The target is PagR, a transcriptional repressor from a Flavobacteriales bacterium; the sequence here may cover just one domain. The site is a patch of helices and adjoining loops, where hydrophobic side chains lie among acidic residues and lysines.

Target sequence: MIELKKLETASEMLKAIAHPMRIAIVDMLSDGKKLSVTEIHEALKIEQAVASHHLSILKNKGVLSHERMGKNCYYTLKHPRLSQIIICIDKCQNEI

The binder is a nanobody (VHH) that starts as: EVQLVESGGGLVQAGGSLRLSCVASGIDVRHSILAWYRQPPGNERDWVATIGNIITLYADSVKGRFTVSRDNAKNTLYLQMNSLEPEDTATYYCWDNGNKIWGQGTLVTVSS

Backbone model:
């Protein structure tokens, strides 16, 4: 019962990460980085509305946290180890 | 204090290759969001590539010709430039997105 809910939560988190732009966002937020929407859209060279859309998906599915720091709002990985998913997949792709 | 020092620029013939280096101090390139930009003579700085943790994004104009890599032990970011064209002539800059710091730049001239 409790373990099934954990599996459902994990599934929703993986589904949220399963997009090229969202993978890039998770990768950029590695190692406890805090980035604003402005920093993310500029770094990825996508429109701010597009970045906001992807960030909302990740936040709503428990991948990211949203923090207010003074006048600015920042995103972080909700769990710092989530970036290891990207590293693991990258290693698998390089072992063909 | 964060510093970025580019090197490896020079004169190269069209079709040639060149590798640029960006040595960082005050940050760890392993954990930084870095970028390469270039400024053609008389023009604004143009984005070339953004380097996250392990994923790199490239401008369309350089895809397939330019490759970014890191050497964590030397705290250095590289830009391997292949199949160079005269339009690639520019001063190339390393950029630290987190600290908003530019390097001094290194000039690349591609002759026909």
């Amino acid at each position: 019962m409790i373990e099934l809910k954990k599996l459902e939560t994990a599934s929703e988190m993986l589904k949220a990460i399963a997009h090229p732009m969202r993978i890039a966002i998770v990768d950029m937020l590695s190692d406890g980085k805090k980035l604003s929407v402005t920093e993310i859209h500029e770094a990825l060279k996508i429109e701010q509305a597009v970045a906001s859309h992807h960030l909302s998906i990740l936040k709503n599915k428990g991948v990211l946290s949203h923090e207010r720091m003074g006048k600015n709002c920042y995103y972080t990985l909700k769990h710092p180890r989530l970036s290891q998913i990207i590293i693991c997949i990258d290693k698998c792709q390089n072992e063909i | 204090e964060v510093q970025l020092v580019e090197s490896g620029g020079g004169l190269v013939q069209a079709g040639g290759s060149l590798r640029l280096s960006c040595v960082a101090s005050g940050i760890d390139v392993r954990h930084s969001i870095l970028a390469w930009y270039r400024q053609p003579p008389g023009n604004e700085r143009d984005w070339v590539a953004t380097i996250g943790n392990i994923i790199t994004l490239y401008a369309d104009s350089v895809k397939g010709r330019f490759t970014v890599s890191r050497d964590n032990a030397k705290n250095t970011l590289y830009l391997q430039m292949n199949s160079l064209e005269p339009e690639d002539t520019a001063t190339y800059y390393c950029w630290d997105n987190g600290n908003k710091i530019w390097g001094q730049g290194t000039l690349v001239t591609v002759s026909s």

Nothing here has been assayed: all structures and effects on binding are model predictions. Numbering runs sequentially along each chain, with no antibody scheme.

At the start, the binder's CDR1 lies against target Met28, Asp31, Lys33 and Leu35. CDR2 hydrogen-bonds through its backbone to target Asp27, and framework residues Tyr37 and Trp47 meet target Lys45. Each mutant is made from, and compared with, the best design so far, which I call the template.

## Mutant 1: Ile33→Thr

Ile33→Thr in CDR1 reduces predicted binding. The isoleucine rests against target Met28, Lys33 and Leu35, whereas the mutant cannot be placed reliably on the target. Threonine keeps the branched shape but is smaller and more polar, so it probably covers this largely nonpolar surface less well.

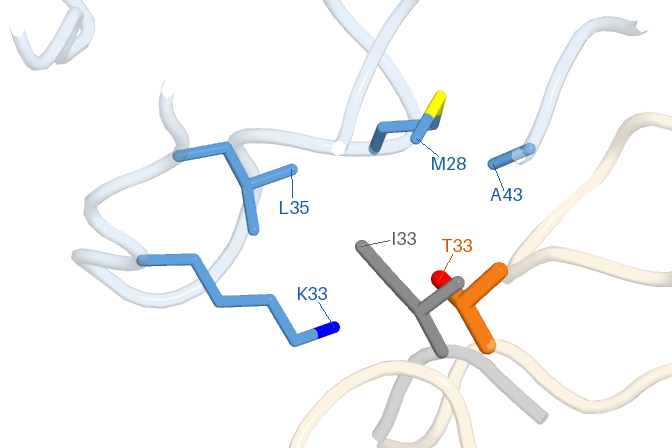
Ile33→Thr, with the old side chain in gray, the new one in orange, and target Met28, Lys33, Leu35 and Ala43 in blue. Throughout, dashed lines are the polar contacts of just the one model drawn; a bond that most other predictions lack is treated as absent in the text.

## Mutant 2: His31→Trp

His31→Trp, also in CDR1, is expected to hurt. The histidine lies against target Asp31 and hydrogen-bonds to it, while its backbone bonds to target Lys33. With tryptophan, no convincing complex emerges. The larger ring may be unable to keep that polar geometry.

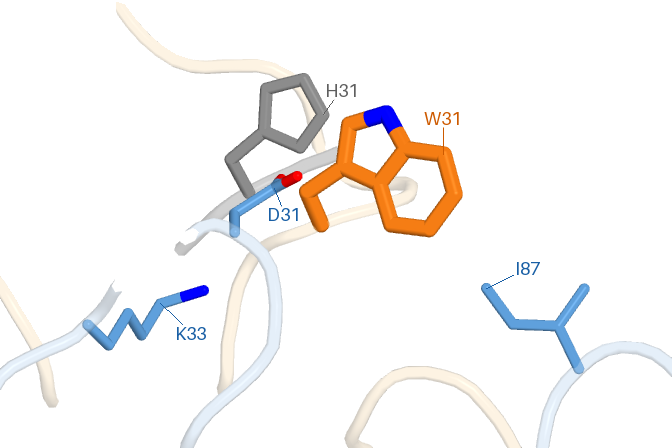
His31→Trp beside target Asp31, Lys33 and Ile87.

## Mutant 3: Asn97→Asp

Predicted binding is reduced by Asn97→Asp in CDR3. The asparagine only grazes target Glu39 and Ala43, and the mutant's binding mode is uncertain. Since the two side chains are nearly the same shape, the likely problem is a new negative charge next to Glu39.

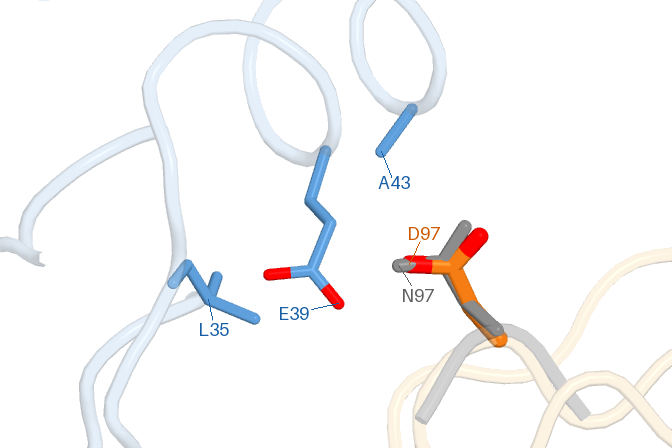
Asn97→Asp laid onto the template's pose, with target Leu35, Glu39 and Ala43.

## Mutant 4: Gly98→Lys

With Gly98→Lys in CDR3, predicted binding is greatly improved. Glycine makes no lasting contact, while lysine forms a salt bridge with target Glu39 and a hydrogen bond to the backbone of target Lys34. Its long, positively charged side chain seems well suited to reaching this acidic part of the site. This mutant becomes the template.

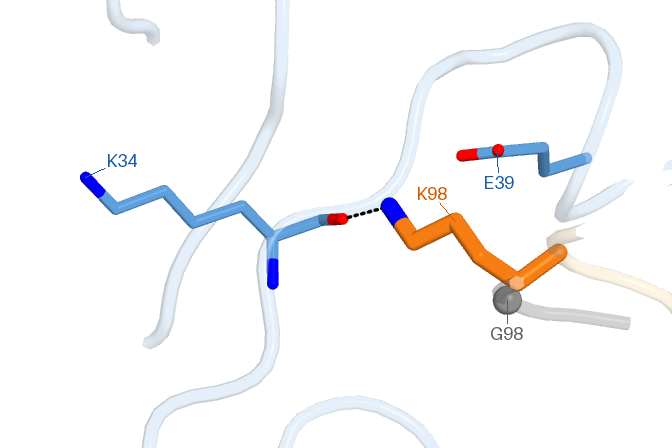
Gly98→Lys with target Lys34 and Glu39.

## Mutant 5: Asn53→Pro

Asn53→Pro in CDR2 reduces predicted binding. In the template, the asparagine touches target Asp27 and Ser30, hydrogen-bonding to Ser30 and, through its backbone, to Asp27. Proline still touches Asp27 but loses both bonds, as fits a residue with no backbone NH or polar side chain. A new contact between binder Ile54 and Asp27 apparently does not compensate.

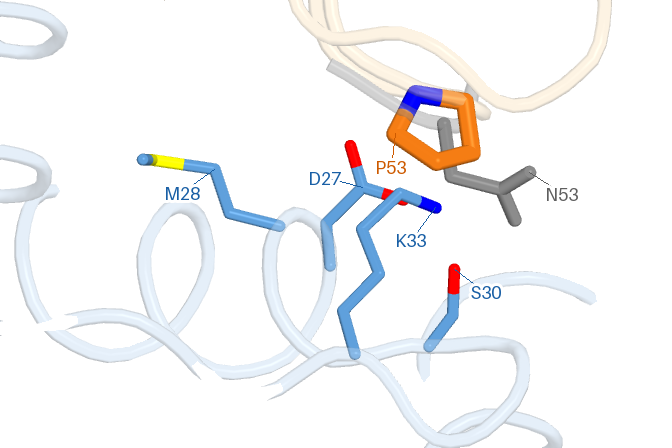
Asn53→Pro near target Asp27, Met28, Ser30 and Lys33.

## Mutant 6: Ile33→Leu

Ile33→Leu is expected to hurt badly. Isoleucine's fit against target Met28, Lys33 and Leu35 gives way to a complex with no dependable arrangement. Leucine is just as large and similarly hydrophobic, but branches one carbon farther out. Taken with the threonine result, this suggests that the position needs both isoleucine's shape and its nonpolar bulk.

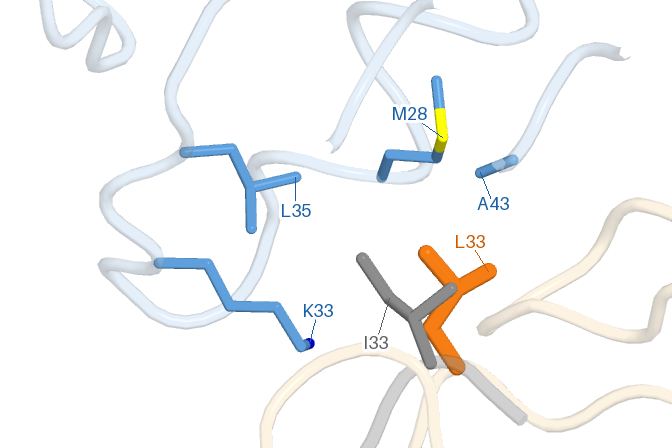
Ile33→Leu among target Met28, Lys33, Leu35 and Ala43.

## Mutant 7: Asn97→Leu

Asn97→Leu improves predicted binding. In the current template, this CDR3 asparagine hydrogen-bonds to the backbone of target Glu39. Leucine gives up that bond and settles against Glu39 and Ala43. Covering alanine's methyl group and the carbon stretch of the glutamate is plausibly worth more than a bond that water could also supply. Leu97 joins Lys98 in the template.

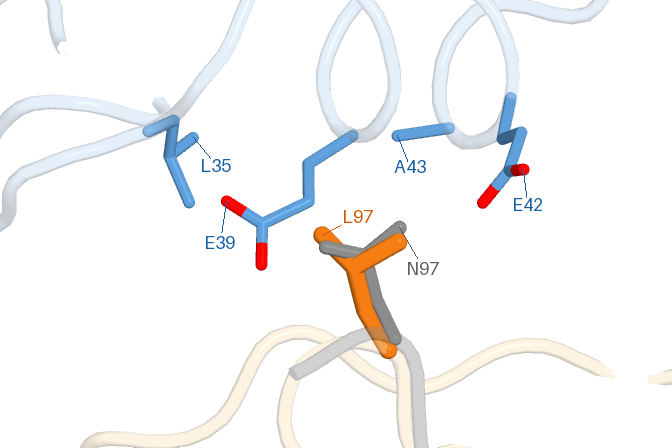
Asn97→Leu alongside target Leu35, Glu39, Glu42 and Ala43.

## Mutant 8: Leu97→Asp

Predicted binding is sharply reduced with Leu97→Asp. Leucine's contacts with target Glu39 and Ala43 are replaced by an uncertain placement of the whole binder. Aspartate probably pays twice here, removing nonpolar contact and bringing a negative charge up to an acidic helix. That would explain why the drop is steeper than it is from asparagine.

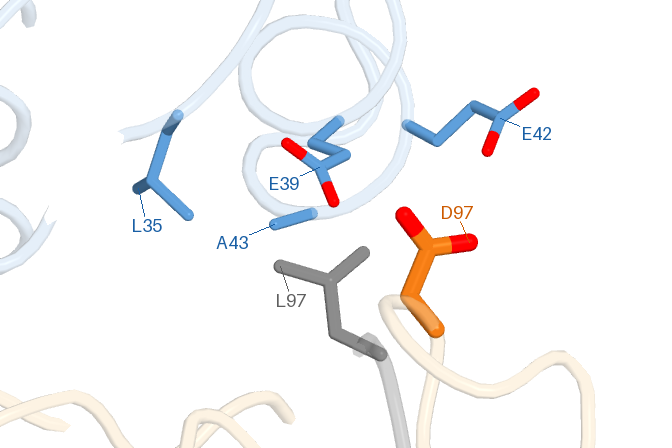
Leu97→Asp with target Leu35, Glu39, Glu42 and Ala43.

## Mutant 9: Trp95→Asn

Trp95→Asn, at the base of CDR3, is expected to hurt. Tryptophan only brushes target Glu42, asparagine makes no consistent contact, and binder Tyr37 gains some contact with target Lys45. These small changes do not explain the result. The big ring may support the binder's own loop, but that is a guess.

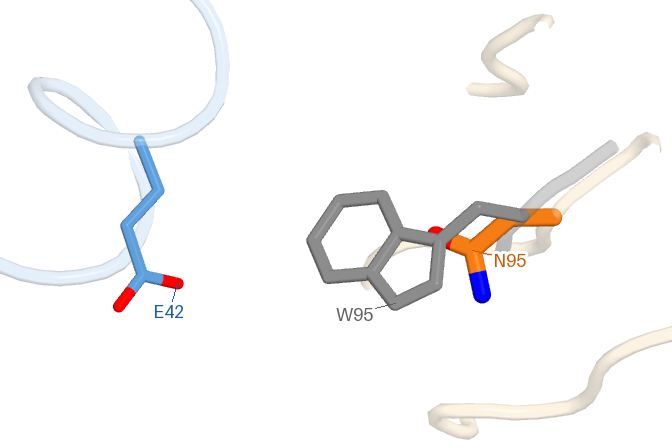
Trp95→Asn and target Glu42.

## Mutant 10: Leu97→Ile

Leu97→Ile leaves predicted binding essentially unchanged. Isoleucine meets target Glu39 and Ala43 as leucine does, and binder Lys98 picks up a contact with target Leu35. Unlike position 33, this spot seems indifferent to where the side chain branches. The template keeps Leu97.

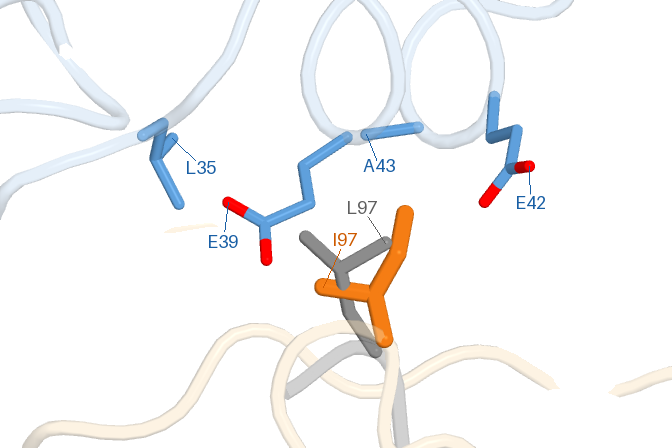
Leu97→Ile next to target Leu35, Glu39, Glu42 and Ala43.

## Mutant 11: Ile55→Gln

With Ile55→Gln in CDR2, predicted binding is reduced. Isoleucine nestles against target Ile23, Asp27 and Ile86. Glutamine keeps the contact with Asp27 and the backbone hydrogen bond to it, but loses both target isoleucines. The backbone bond therefore seems to be only part of this position's contribution, with hydrophobic contact supplying the rest.

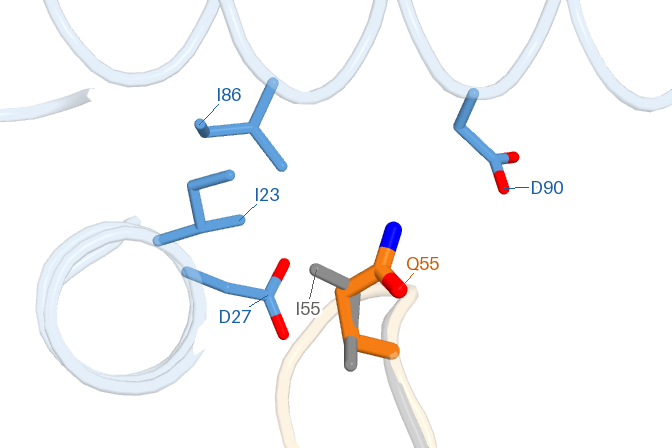
Ile55→Gln among target Ile23, Asp27, Ile86 and Asp90.

## Mutant 12: Gly52→Leu

Gly52→Leu in CDR2 is expected to help. Glycine hardly reaches target Asp27 and Met28, while leucine sits against Ala24 and Met28, apparently filling vacant nonpolar space. There is a trade: binder Ile33 loses target Leu35, and binder Thr50 loses its contact with target Ala43, including the hydrogen bond to that residue's backbone. The new packing seems to outweigh these losses, and Leu52 enters the template.

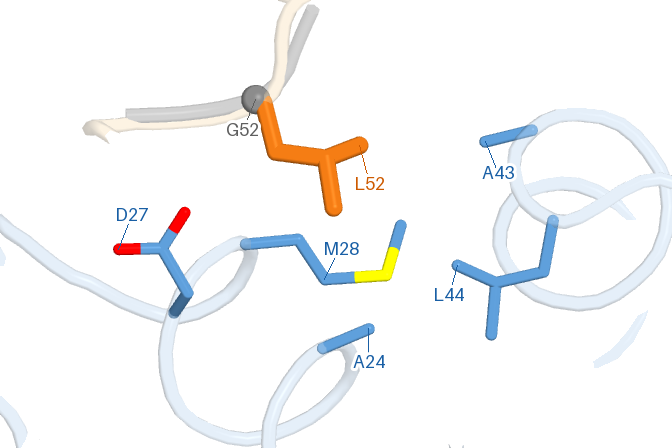
Gly52→Leu with target Ala24, Asp27, Met28, Ala43 and Leu44.

## Mutant 13: Leu52→Asn

Leu52→Asn greatly reduces predicted binding. Leucine covers target Ala24 and Met28, but the asparagine mutant has no well-defined docking position. The two residues are of similar length, which points to polarity: an amide buried here would shed water and probably find few hydrogen-bond partners in return.

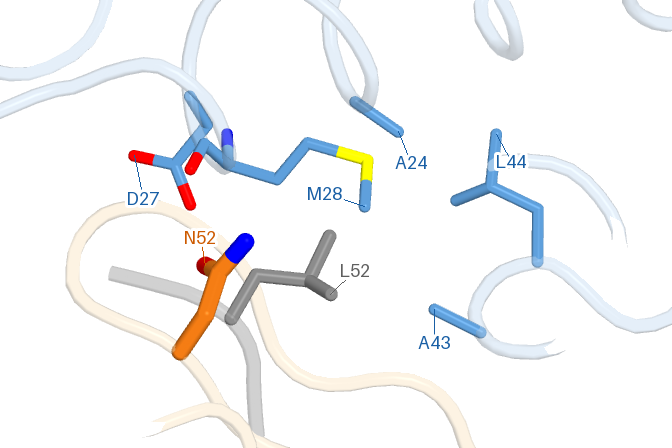
Leu52→Asn laid onto the template's pose, with target Ala24, Asp27, Met28, Ala43 and Leu44.

## Mutant 14: Asp28→Leu

Predicted binding is about the same after Asp28→Leu in the binder's CDR1. Neither side chain engages the target in a sustained way, so removing a charge and adding hydrophobic surface presumably has little to act on. The template retains its aspartate.

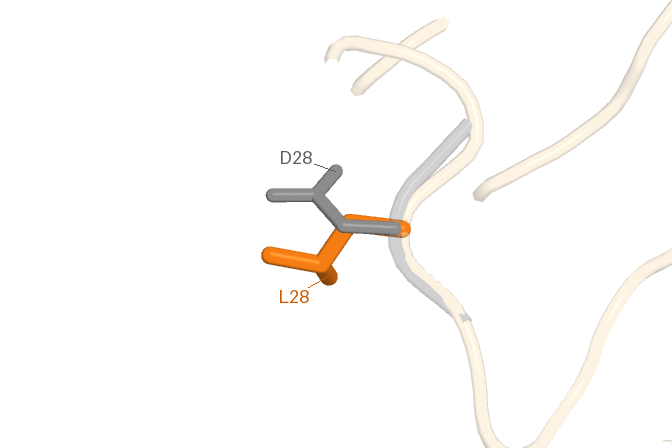
Asp28→Leu, with no target residue close enough to be drawn.

## Mutant 15: Leu97→Ile

Leu97→Ile, now on the template carrying Leu52, leaves predicted binding effectively unchanged. Isoleucine keeps target Ala43 but loses Glu39, which binder Lys98 now leans against. Binder Thr50 also regains its contact with Ala43 and its hydrogen bond to that backbone. The shifts appear to balance, and the edit is not carried forward.

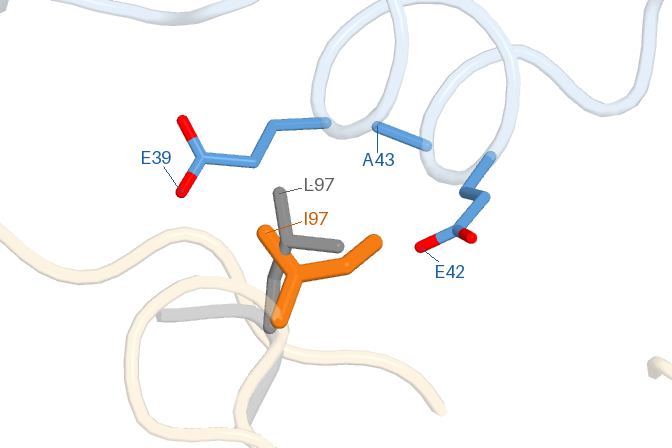
Leu97→Ile beside target Glu39, Glu42 and Ala43.

## Mutant 16: Leu97→Val

Leu97→Val is expected neither to help nor to hurt appreciably. Although smaller, valine still reaches target Glu39 and Ala43. Binder Thr50 again recovers its interactions with Ala43, and binder Lys98 adds contact with Glu39. Several aliphatic side chains thus seem adequate for this patch. Leu97 stays in the template.

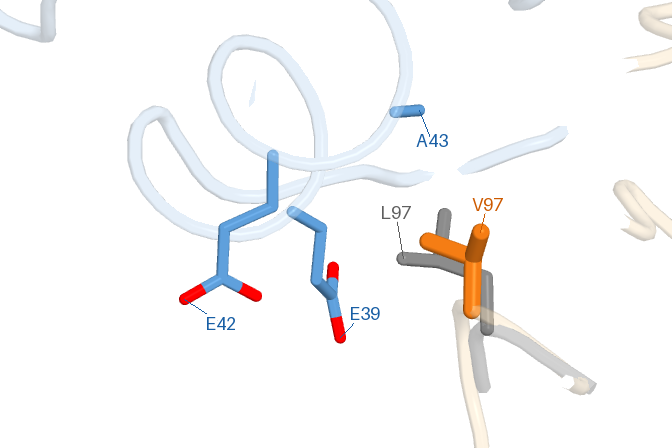
Leu97→Val near target Glu39, Glu42 and Ala43.

## Mutant 17: Ile54→Asp

Ile54→Asp in CDR2 strongly reduces predicted binding. Isoleucine lies across target Ile86, Ile87 and Asp90 on the C-terminal helix. Aspartate loses those contacts and, although the backbone hydrogen bond to target Asp27 survives, puts its own negative charge near that residue. Lost hydrophobic contact and repulsion probably both contribute, and this mutant cannot separate them.

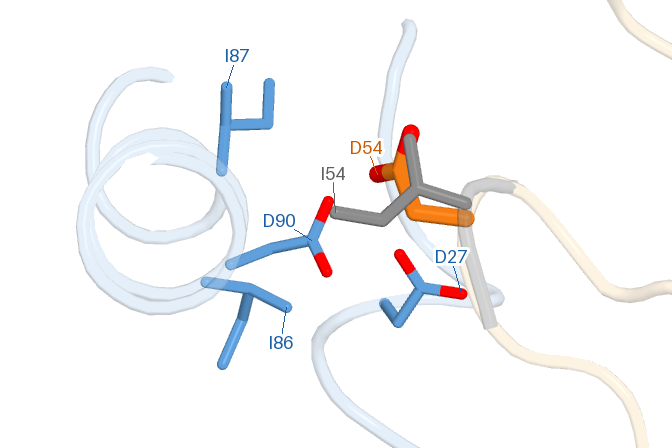
Ile54→Asp with target Asp27, Ile86, Ile87 and Asp90.

## Mutant 18: Lys100→Ala

With Lys100→Ala in CDR3, predicted binding is roughly unchanged. Lysine forms a salt bridge with target Glu42, and alanine makes no stable contact in its place. Salt bridges exposed to water often yield little net energy, which may be the case for this one. The template keeps Lys100.

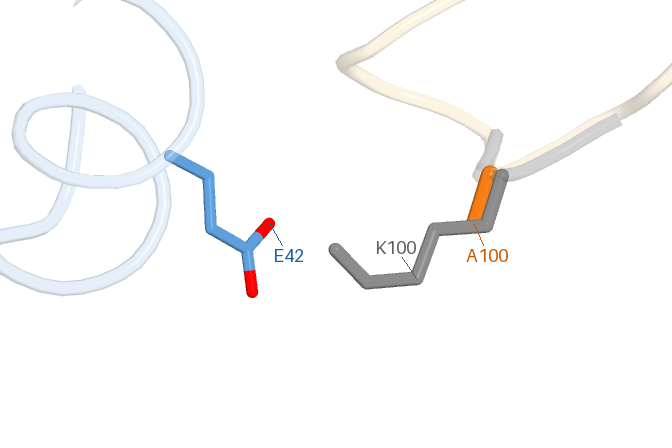
Lys100→Ala and target Glu42.

## The final design and what PagR wants

The best design overall is Gly52→Leu/Asn97→Leu/Gly98→Lys. Its predicted binding is greatly improved over the start, and its interface is modelled with confidence.

Final sequence: EVQLVESGGGLVQAGGSLRLSCVASGIDVRHSILAWYRQPPGNERDWVATILNIITLYADSVKGRFTVSRDNAKNTLYLQMNSLEPEDTATYYCWDLKNKIWGQGTLVTVSS

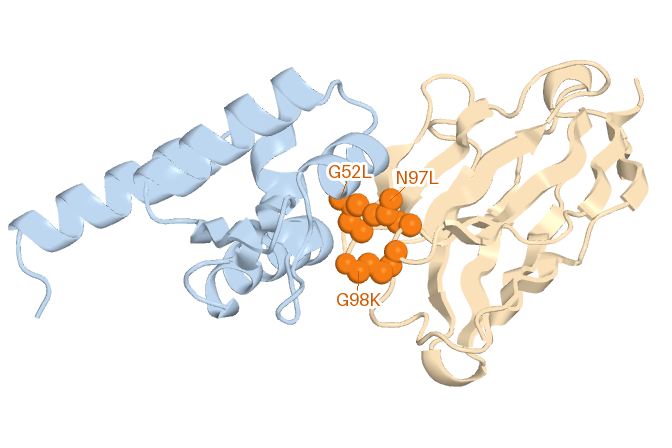
The final complex, with the target in pale blue, the binder in pale orange, and the side chains of Leu52, Leu97 and Lys98 as orange spheres.

The predictions favor a CDR2 that offers backbone hydrogen bonds from positions 53 to 55 to target Asp27 and surrounds them with hydrophobic side chains. Binder Leu52 covers target Ala24 and Met28, while binder Ile54 and Ile55 together cover target Ile23, Ile86 and Ile87. Binder Asn53 adds a hydrogen bond to target Ser30. In CDR1, they favor keeping His31 against target Asp31 and Ile33 against target Met28 and Lys33.

In CDR3, they favor lysine at 98, paired with target Glu39, and leucine, isoleucine or valine at 97, over target Ala43. Binder Trp95 is preferred to asparagine despite its slight contact, whereas binder positions 28 and 100 tolerate the edits tried. The framework contacts with target Lys45 persist but remain untested.

The changes the predictions warn against are aspartate at binder 54 or 97, close to the target's own acids, polar replacements at 52 or 55, proline at 53, tryptophan at 31, and even conservative-looking swaps at 33.